# Reading a Nanobody's Grip on Lysozyme

Target, a lysozyme from an oribatid mite (Oppiidae): MGAKIITLIALALMNMSICTGRSINGAGLELLKVSEGFVADFYHDQIGLKTIGYGHACKWQGCDGIHPPISKAEGTKILMKDLVQFEKCVERLVPAGLNDNQFSACVDFAFNMGCGAFGGSDILKQLRANNRVGAADAFLKYDEAGGRRIEGLTVRRRKDRELFLA

Starting binder, a nanobody: QVQLQESGGGSVQAGGSLKLSCAASGRISSLFAMGWFRQAPGQDREFVATIFDDGDTDYADSVKGRFTISRDNAKNTGYLQMNSLKPEDTAVYYCAAAESGYRSSNGPLPYWGQGTQVTVSS

Computed backbone of the complex, before any changes:
Amino acid sequence: MGAKIITLIALALMNMSICTGRSINGAGLELLKVSEGFVADFYHDQIGLKTIGYGHACKWQGCDGIHPPISKAEGTKILMKDLVQFEKCVERLVPAGLNDNQFSACVDFAFNMGCGAFGGSDILKQLRANNRVGAADAFLKYDEAGGRRIEGLTVRRRKDRELFLA
Amino acid sequence: QVQLQESGGGSVQAGGSLKLSCAASGRISSLFAMGWFRQAPGQDREFVATIFDDGDTDYADSVKGRFTISRDNAKNTGYLQMNSLKPEDTAVYYCAAAESGYRSSNGPLPYWGQGTQVTVSS
């Protein structure tokens, strides 16, 4: 735990994960791509965040060297790089006991909702209590924002649960 | 929950200026971003400007150099200073805000104000 908490060690682990570490599987990646959608050019999302590809946000990940229009192949390459921090997040919070589908469902959740949201979730609580069925069901709770149910989140959480149980 | 109320709209001659305000109530200290969007008749709503909790800003190309976004956290208020106004700036202007923790373009919808009319006469 100590080595994964240190920012320098986390960056080194991210680099090692790119080469040898745990990654989202194909089913999880496809779920994420479908849920995010693809845009070949820069646009500003509903909160004014400059975005391109499969949900790549320039503010946090940078857009230097991205020259639209981009292909889906380039978008996938960018997405795989963006995912590393969320893969490390899930691995740090749940170091053992997840199969690849379960890991990938958690990565999709962390990408969409944030590592902090995953860390505070009932999903994580159930995983730590060794309640895998309860963890799967807990995904369904996370379909609201600002006190409002968001249809796109409801659909995505159901897909996360299906992947988790597959 | 956050409620947003715009003010400062009105009619002005081309070349003139207006300053829009967006007063927020509720848990405003949790706001990650405050922004302005606009919608002209028969058109889709378009991005104008955003300011993030770290002070970083972004603008649509059509308004760069003419509009300035700011926020005053002590007053729970965001501002859009609009200079050198043109007839094509005529629109309903909406304030939008998002809570912290929002990380994905497919994430939760922002809070929206009711809009304030800006009319620029030639």

Both chains are numbered sequentially as shown, not by an antibody scheme. Structures and outcomes alike are computed: each verdict is a predicted change in binding, and nobody has measured one.

Where does the starting binder sit? Its modelled site centers on a target strand, His44 to Leu49, flanked by Lys59 and Trp60 on a helix and by a loop around Ala145 and Gly146. From the binder, Phe32 (CDR1) and Phe52 (CDR2) pack there, while Asp54 and Asp56 (CDR2) form salt bridges with Lys59. CDR3 supplies much of the rest. Each mutant below is compared with the parent, meaning the best design so far.

## 1. F32L and F52L

Q: Phe32 is in CDR1 and Phe52 in CDR2. What if both become leucine?

A: The mutant comes out behind in the prediction, so the parent stays. In the parent, Phe32 packs against the target's Ile47, Lys59 and Trp60, and Phe52 against Leu49 and Lys59. With the leucines, the model settles on no reliable placement. Both mutations remove an aromatic ring, which may cost packing surface, but the pair cannot be separated.

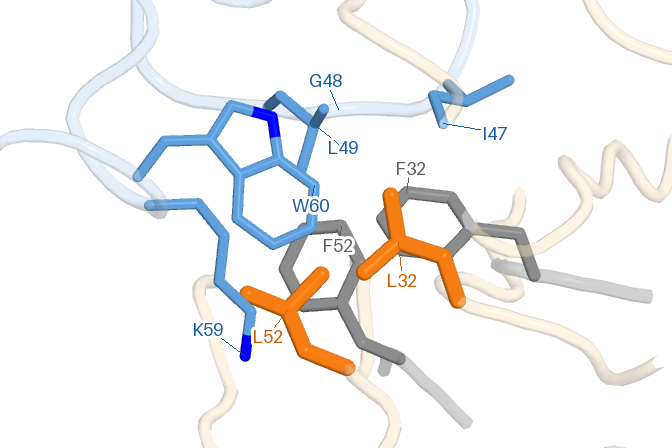
Close-up of F32L and F52L with target residues Ile47, Gly48, Leu49, Lys59 and Trp60; old side chains are gray, new ones orange and target residues blue. Dashes in these pictures mark polar contacts in a single prediction; only those that persist from model to model count as bonds in the text.

## 2. S105L and L109I

Q: Two CDR3 positions change, one from small and polar to greasy, the other from one greasy shape to another. Does the mutant gain?

A: It stays level with the parent in the prediction and is not carried forward. Ser105 only grazes the target near Glu36 and Asp45; Leu105 packs on Tyr43. Leu109 sits loosely by Gln46, Arg148 and Ile150, and Ile109 packs on Gln46. These modest new contacts bring no predicted benefit, perhaps because leucine and isoleucine are so alike at 109.

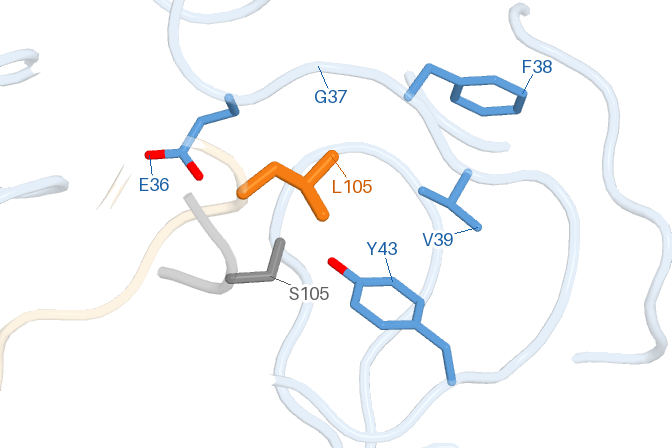
Close-up of S105L, the old binder laid onto the new pose, with target residues Glu36, Gly37, Phe38, Val39 and Tyr43.

## 3. S100P and S104P

Q: What do two prolines do in CDR3, where both serines lack steady contact with the target?

A: The modelled interface neither improves nor deteriorates noticeably, and the parent is kept. Pro100 still finds no steady partner. Pro104 packs on the target's Asp45, Leu49 and Thr51, while the binder's Tyr102 gains a hydrogen bond to Asp45. The contacts do not explain why these additions fail to show in the outcome.

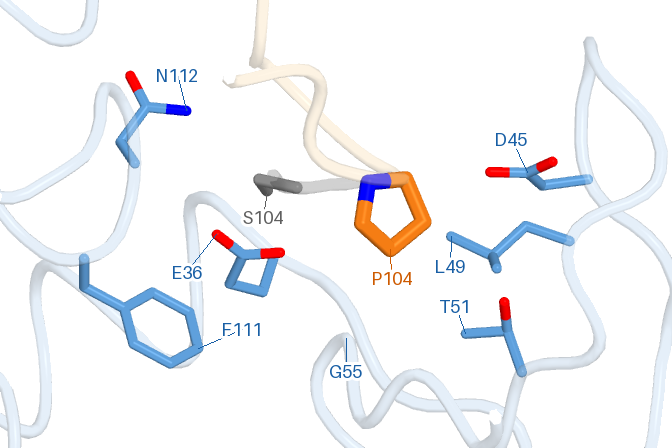
Close-up of S104P with target residues Glu36, Asp45, Leu49, Thr51, Gly55, Phe111 and Asn112.

## 4. Y102G and N106S

Q: Suppose CDR3 loses a large ring at 102 and swaps one polar side chain for a smaller one at 106. Which way does the mutant go?

A: Neither way: it is predicted to bind about as well as the parent, which remains. Tyr102 makes only light contact with Ile47 and Trp60, so little is given up there. The side chain of Asn106 hydrogen-bonds to the backbone of Ser35; Ser106 instead bonds to Glu36, Asn112 and Arg156. One polar arrangement seems to replace another.

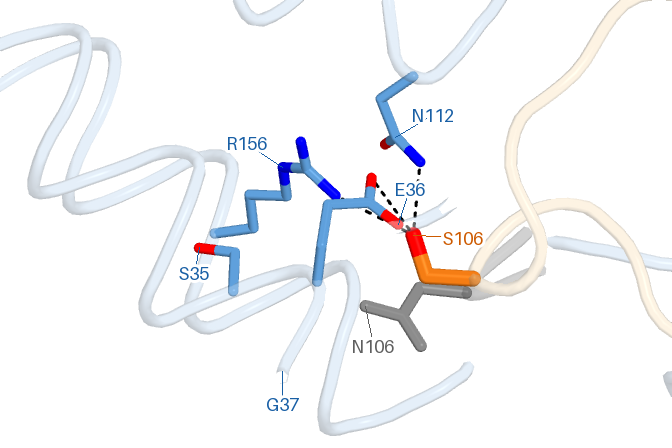
Close-up of N106S with target residues Ser35, Glu36, Gly37, Asn112 and Arg156.

## 5. D58G and E99R

Q: Asp58 in CDR2 loses its side chain, and Glu99 in CDR3 reverses its charge. How does the mutant compare?

A: It is predicted to bind worse, and the parent stands. Asp58 hydrogen-bonds to the target's His44, whereas Glu99 merely brushes Gly146. Neither replacement is placed reliably by the model. Glycine has no side chain to offer His44, a likely part of the loss, though E99R may contribute.

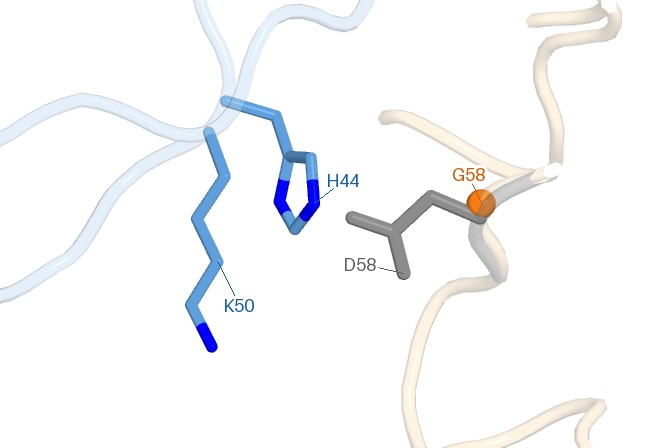
Close-up of D58G, the mutant laid onto the earlier design's pose, with target residues His44 and Lys50.

## 6. F52D and R103W

Q: Now CDR2 trades an aromatic for an acid at 52, while CDR3 trades a positive charge for an aromatic at 103. What follows?

A: The mutant falls far behind in the prediction, and the parent is unchanged. Phe52 packs on Leu49 and Lys59, and Arg103 on Trp60; after the change the model has no dependable position for either residue. A charged aspartate is probably a poor partner for greasy Leu49, but R103W shares the suspicion.

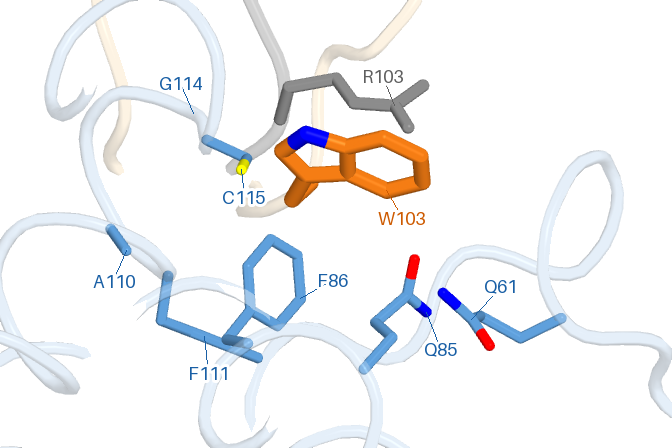
Close-up of R103W with target residues Gln61, Gln85, Phe86, Ala110, Phe111, Gly114 and Cys115.

## 7. F32Y and F52M

Q: Tyrosine keeps the ring at 32 and methionine keeps a greasy side chain at 52. Are these gentler swaps tolerated?

A: In the model, no: the interface deteriorates greatly, and the parent holds. The packing on Ile47, Leu49, Lys59 and Trp60 is no longer placed with confidence. Tyrosine adds a polar hydroxyl and methionine lacks a ring, so either could plausibly disturb this packing. The paired test cannot say which matters more.

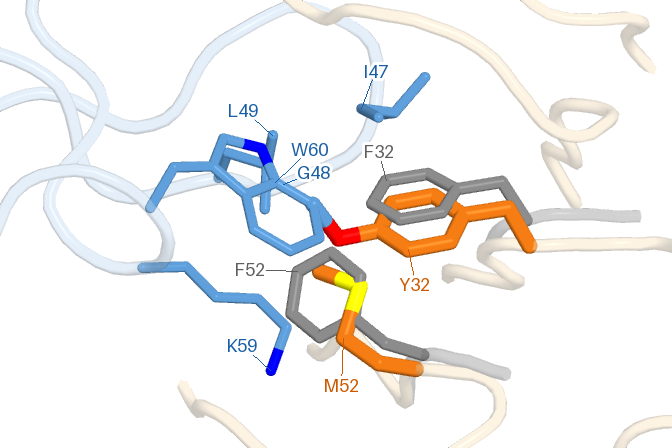
Close-up of F32Y and F52M with target residues Ile47, Gly48, Leu49, Lys59 and Trp60.

## 8. L109E

Q: A single mutation puts a negative charge at 109 in CDR3. What does it do?

A: The mutant comes out ahead in the prediction and becomes the new parent, carrying L109E. Leu109 touched Gln46, Arg148 and Ile150 only lightly. Glu109 now makes a hydrogen bond to Arg148 through its own backbone, and the binder's Tyr111 shifts its packing from Gly146 to Arg148. An acid beside a positively charged arginine is likely a better match than leucine.

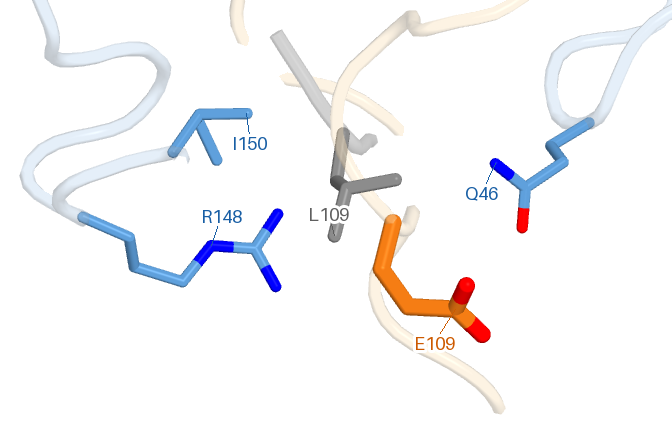
Close-up of L109E with target residues Gln46, Arg148 and Ile150.

## 9. Y102R and P108A

Q: Added to that parent, what do arginine at 102 and alanine at 108, both in CDR3, bring?

A: The modelled interface improves by a wide margin, and both mutations are carried forward. Tyr102 packed on Ala145 and Leu153; Arg102 packs on Met113. Pro108 packed on Ala145 and Ile150; Ala108 packs on Ile47. Nearby, the backbone of Asn106 gains a hydrogen bond to Glu36, but Thr50 loses one to the backbone of Ile47. These trades do not account for so large a gain, nor show which mutation drives it.

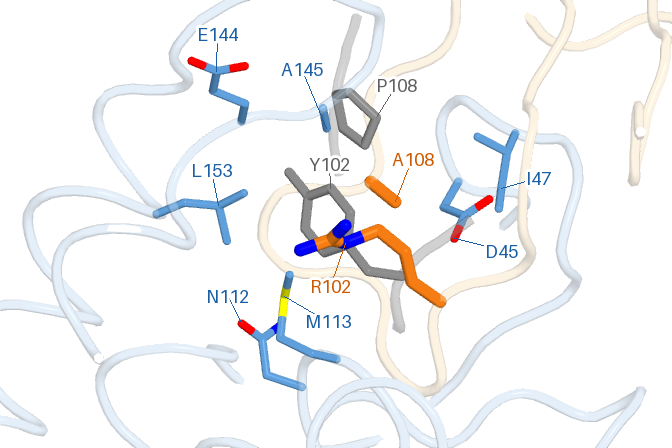
Close-up of Y102R and P108A with target residues Asp45, Ile47, Asn112, Met113, Glu144, Ala145 and Leu153.

## 10. S104V and S105G

Q: Two neighboring CDR3 serines become valine and glycine. Better or worse?

A: Worse, according to the prediction, so the parent is retained. Ser104 had hydrogen bonds to Glu36 and Asn112 and packed on Phe111; Val104 packs on Asp45 instead. Ser105 had hydrogen bonds to Asp45 and Thr51, while Gly105 just grazes Glu36. Valine's side chain cannot hydrogen-bond, which may explain part of the loss.

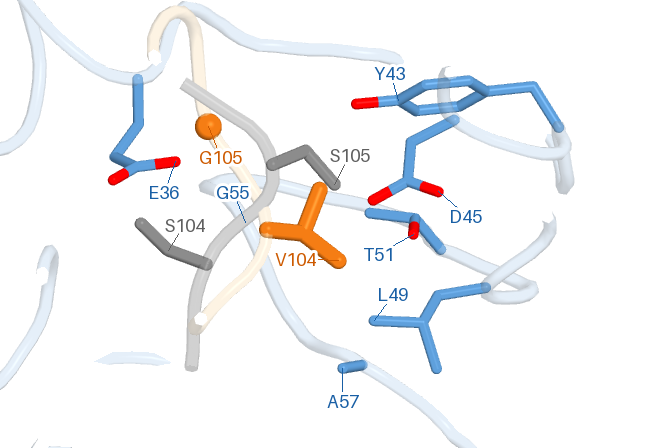
Close-up of S104V and S105G with target residues Glu36, Tyr43, Asp45, Leu49, Thr51, Gly55 and Ala57.

## 11. D58E and S104V

Q: Valine returns at 104, this time with a slightly longer acid at 58 in CDR2. Does the new partner change the picture?

A: This mutant, too, lands behind the parent, which stays. Glu58 keeps both the hydrogen bond and the packing that Asp58 has with His44. Val104 packs on Ile47 but gives up serine's bonds to Glu36 and Asn112. That again suggests a cost to losing a polar side chain at 104, though D58E came along.

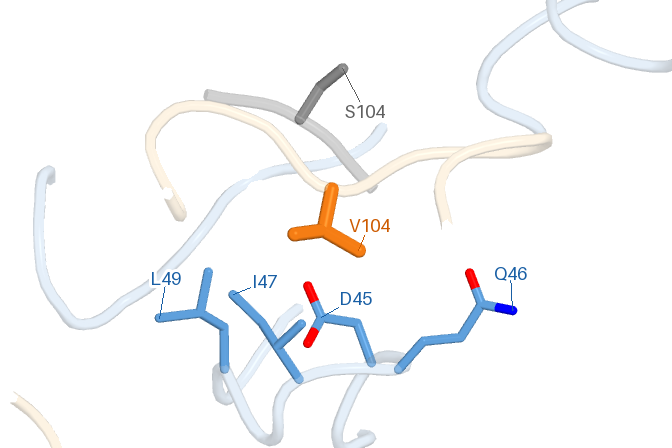
Close-up of S104V, the old binder laid onto the new pose, with target residues Asp45, Gln46, Ile47 and Leu49.

## 12. D58E and S105G

Q: What if D58E is paired with S105G, leaving Ser104 alone?

A: The mutant is predicted to bind better and is the new parent, with both mutations kept. Glu58 holds on to His44 as before. Gly105 loses serine's bonds to Asp45 and Thr51, but its backbone now hydrogen-bonds to Glu36 and Gln46. Glycine's small size may allow that approach. Since each of these mutations also appeared in a losing pair with S104V, valine at 104 looks the likelier culprit there.

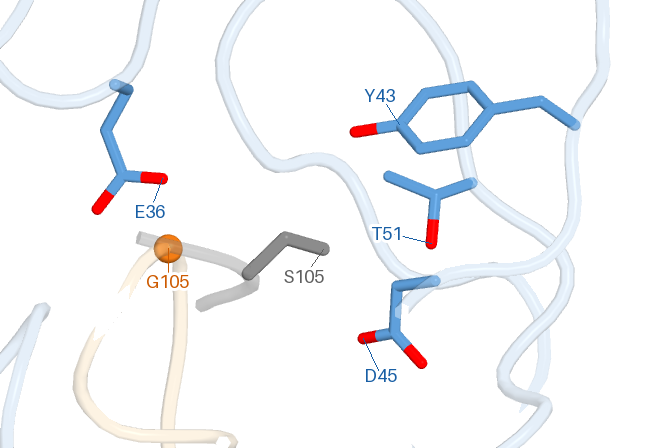
Close-up of S105G with target residues Glu36, Tyr43, Asp45 and Thr51.

## 13. R102S and E109S

Q: Both charged CDR3 residues acquired along the way, Arg102 and Glu109, become serine. What is the effect?

A: The mutant drops far behind in the prediction; the parent remains. Arg102 had packed on Trp60 and Phe86 and hydrogen-bonded to Gln61 and Gln85, while Ser102 finds no steady contact. Glu109 had a salt bridge with Arg148 and a hydrogen bond to Gln46. Ser109 keeps only the backbone bond to Gly146 and packs on Ala145. Short, uncharged serine probably cannot replace either residue, but the shares of blame are unknown.

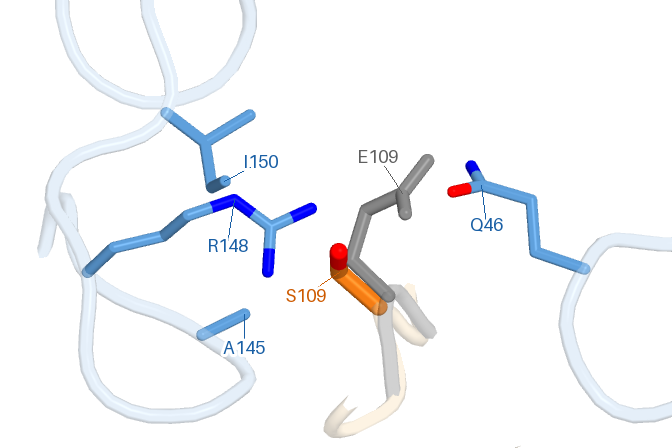
Close-up of E109S with target residues Gln46, Ala145, Arg148 and Ile150.

## 14. R102L

Q: Position 102 is now tested alone. Can leucine stand in for arginine?

A: Not in the model: the interface deteriorates, and the parent keeps Arg102. Leu102 packs on Met113 but loses the contacts with Trp60 and Phe86 and the hydrogen bonds to Gln61 and Gln85. Leucine's side chain is greasy and cannot hydrogen-bond, a likely reason for the loss.

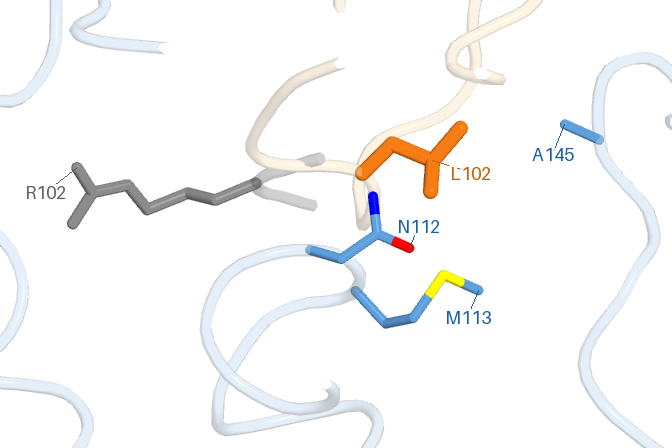
Close-up of R102L, the old binder laid onto the new pose, with target residues Asn112, Met113 and Ala145.

## 15. T50L and D54L

Q: In CDR2, two polar residues turn into leucine. Does more grease help against the strand?

A: The mutant is predicted to bind far worse, and the parent is kept. Thr50's side chain bonds to the backbone of Ile47, and Asp54 forms a salt bridge with Lys59. Neither leucine gets a trustworthy placement. Leucine can supply neither a hydrogen bond nor a charge, which probably hurts, though the two effects are not separated.

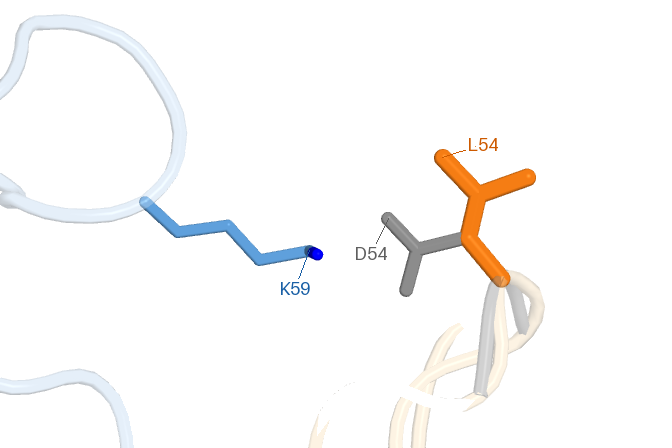
Close-up of D54L, the mutant laid onto the earlier design's pose, with target residue Lys59.

## The design that remains

The overall best is the last parent, which carries D58E, Y102R, S105G, P108A and L109E and is predicted to bind far better than the starting design.

Final binder: QVQLQESGGGSVQAGGSLKLSCAASGRISSLFAMGWFRQAPGQDREFVATIFDDGDTEYADSVKGRFTISRDNAKNTGYLQMNSLKPEDTAVYYCAAAESGRRSGNGAEPYWGQGTQVTVSS

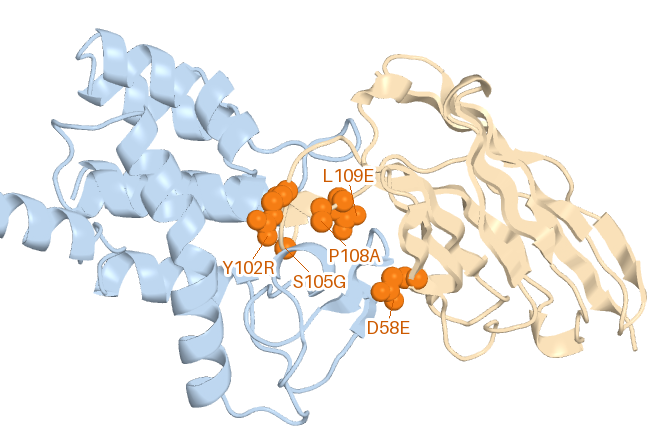
The whole final complex, target pale blue and binder pale orange, with the side chains that differ from the start as orange spheres.

## What this target wants from a binder

What do the predictions favor? At 32 and 52, phenylalanine, packed over Ile47, Leu49, Lys59 and Trp60. Every replacement there scored behind, though never one position at a time. Around Lys59, they favor acids at 54 and 56 (56 was never varied), and at 50 a threonine that can reach the backbone of Ile47. An acid at 58 suits His44, and aspartate and glutamate both make that contact.

In CDR3, arginine at 102 has the clearest support: leucine alone was worse, and the modelled arginine reaches Trp60, Phe86, Gln61 and Gln85. Glutamate at 109 beat leucine on its own and pairs with Arg148. Serine at 104 looks preferable to valine, and glycine at 105 is acceptable beside it; alanine at 108 arrived with Y102R, so its own value is uncertain.

What is best avoided, on these predictions? Leucine in place of the polar residues at 50 and 54, valine at 104, and the loss of charge at 102 or 109. Extra contacts alone are no guarantee: several mutants gained some without any predicted benefit.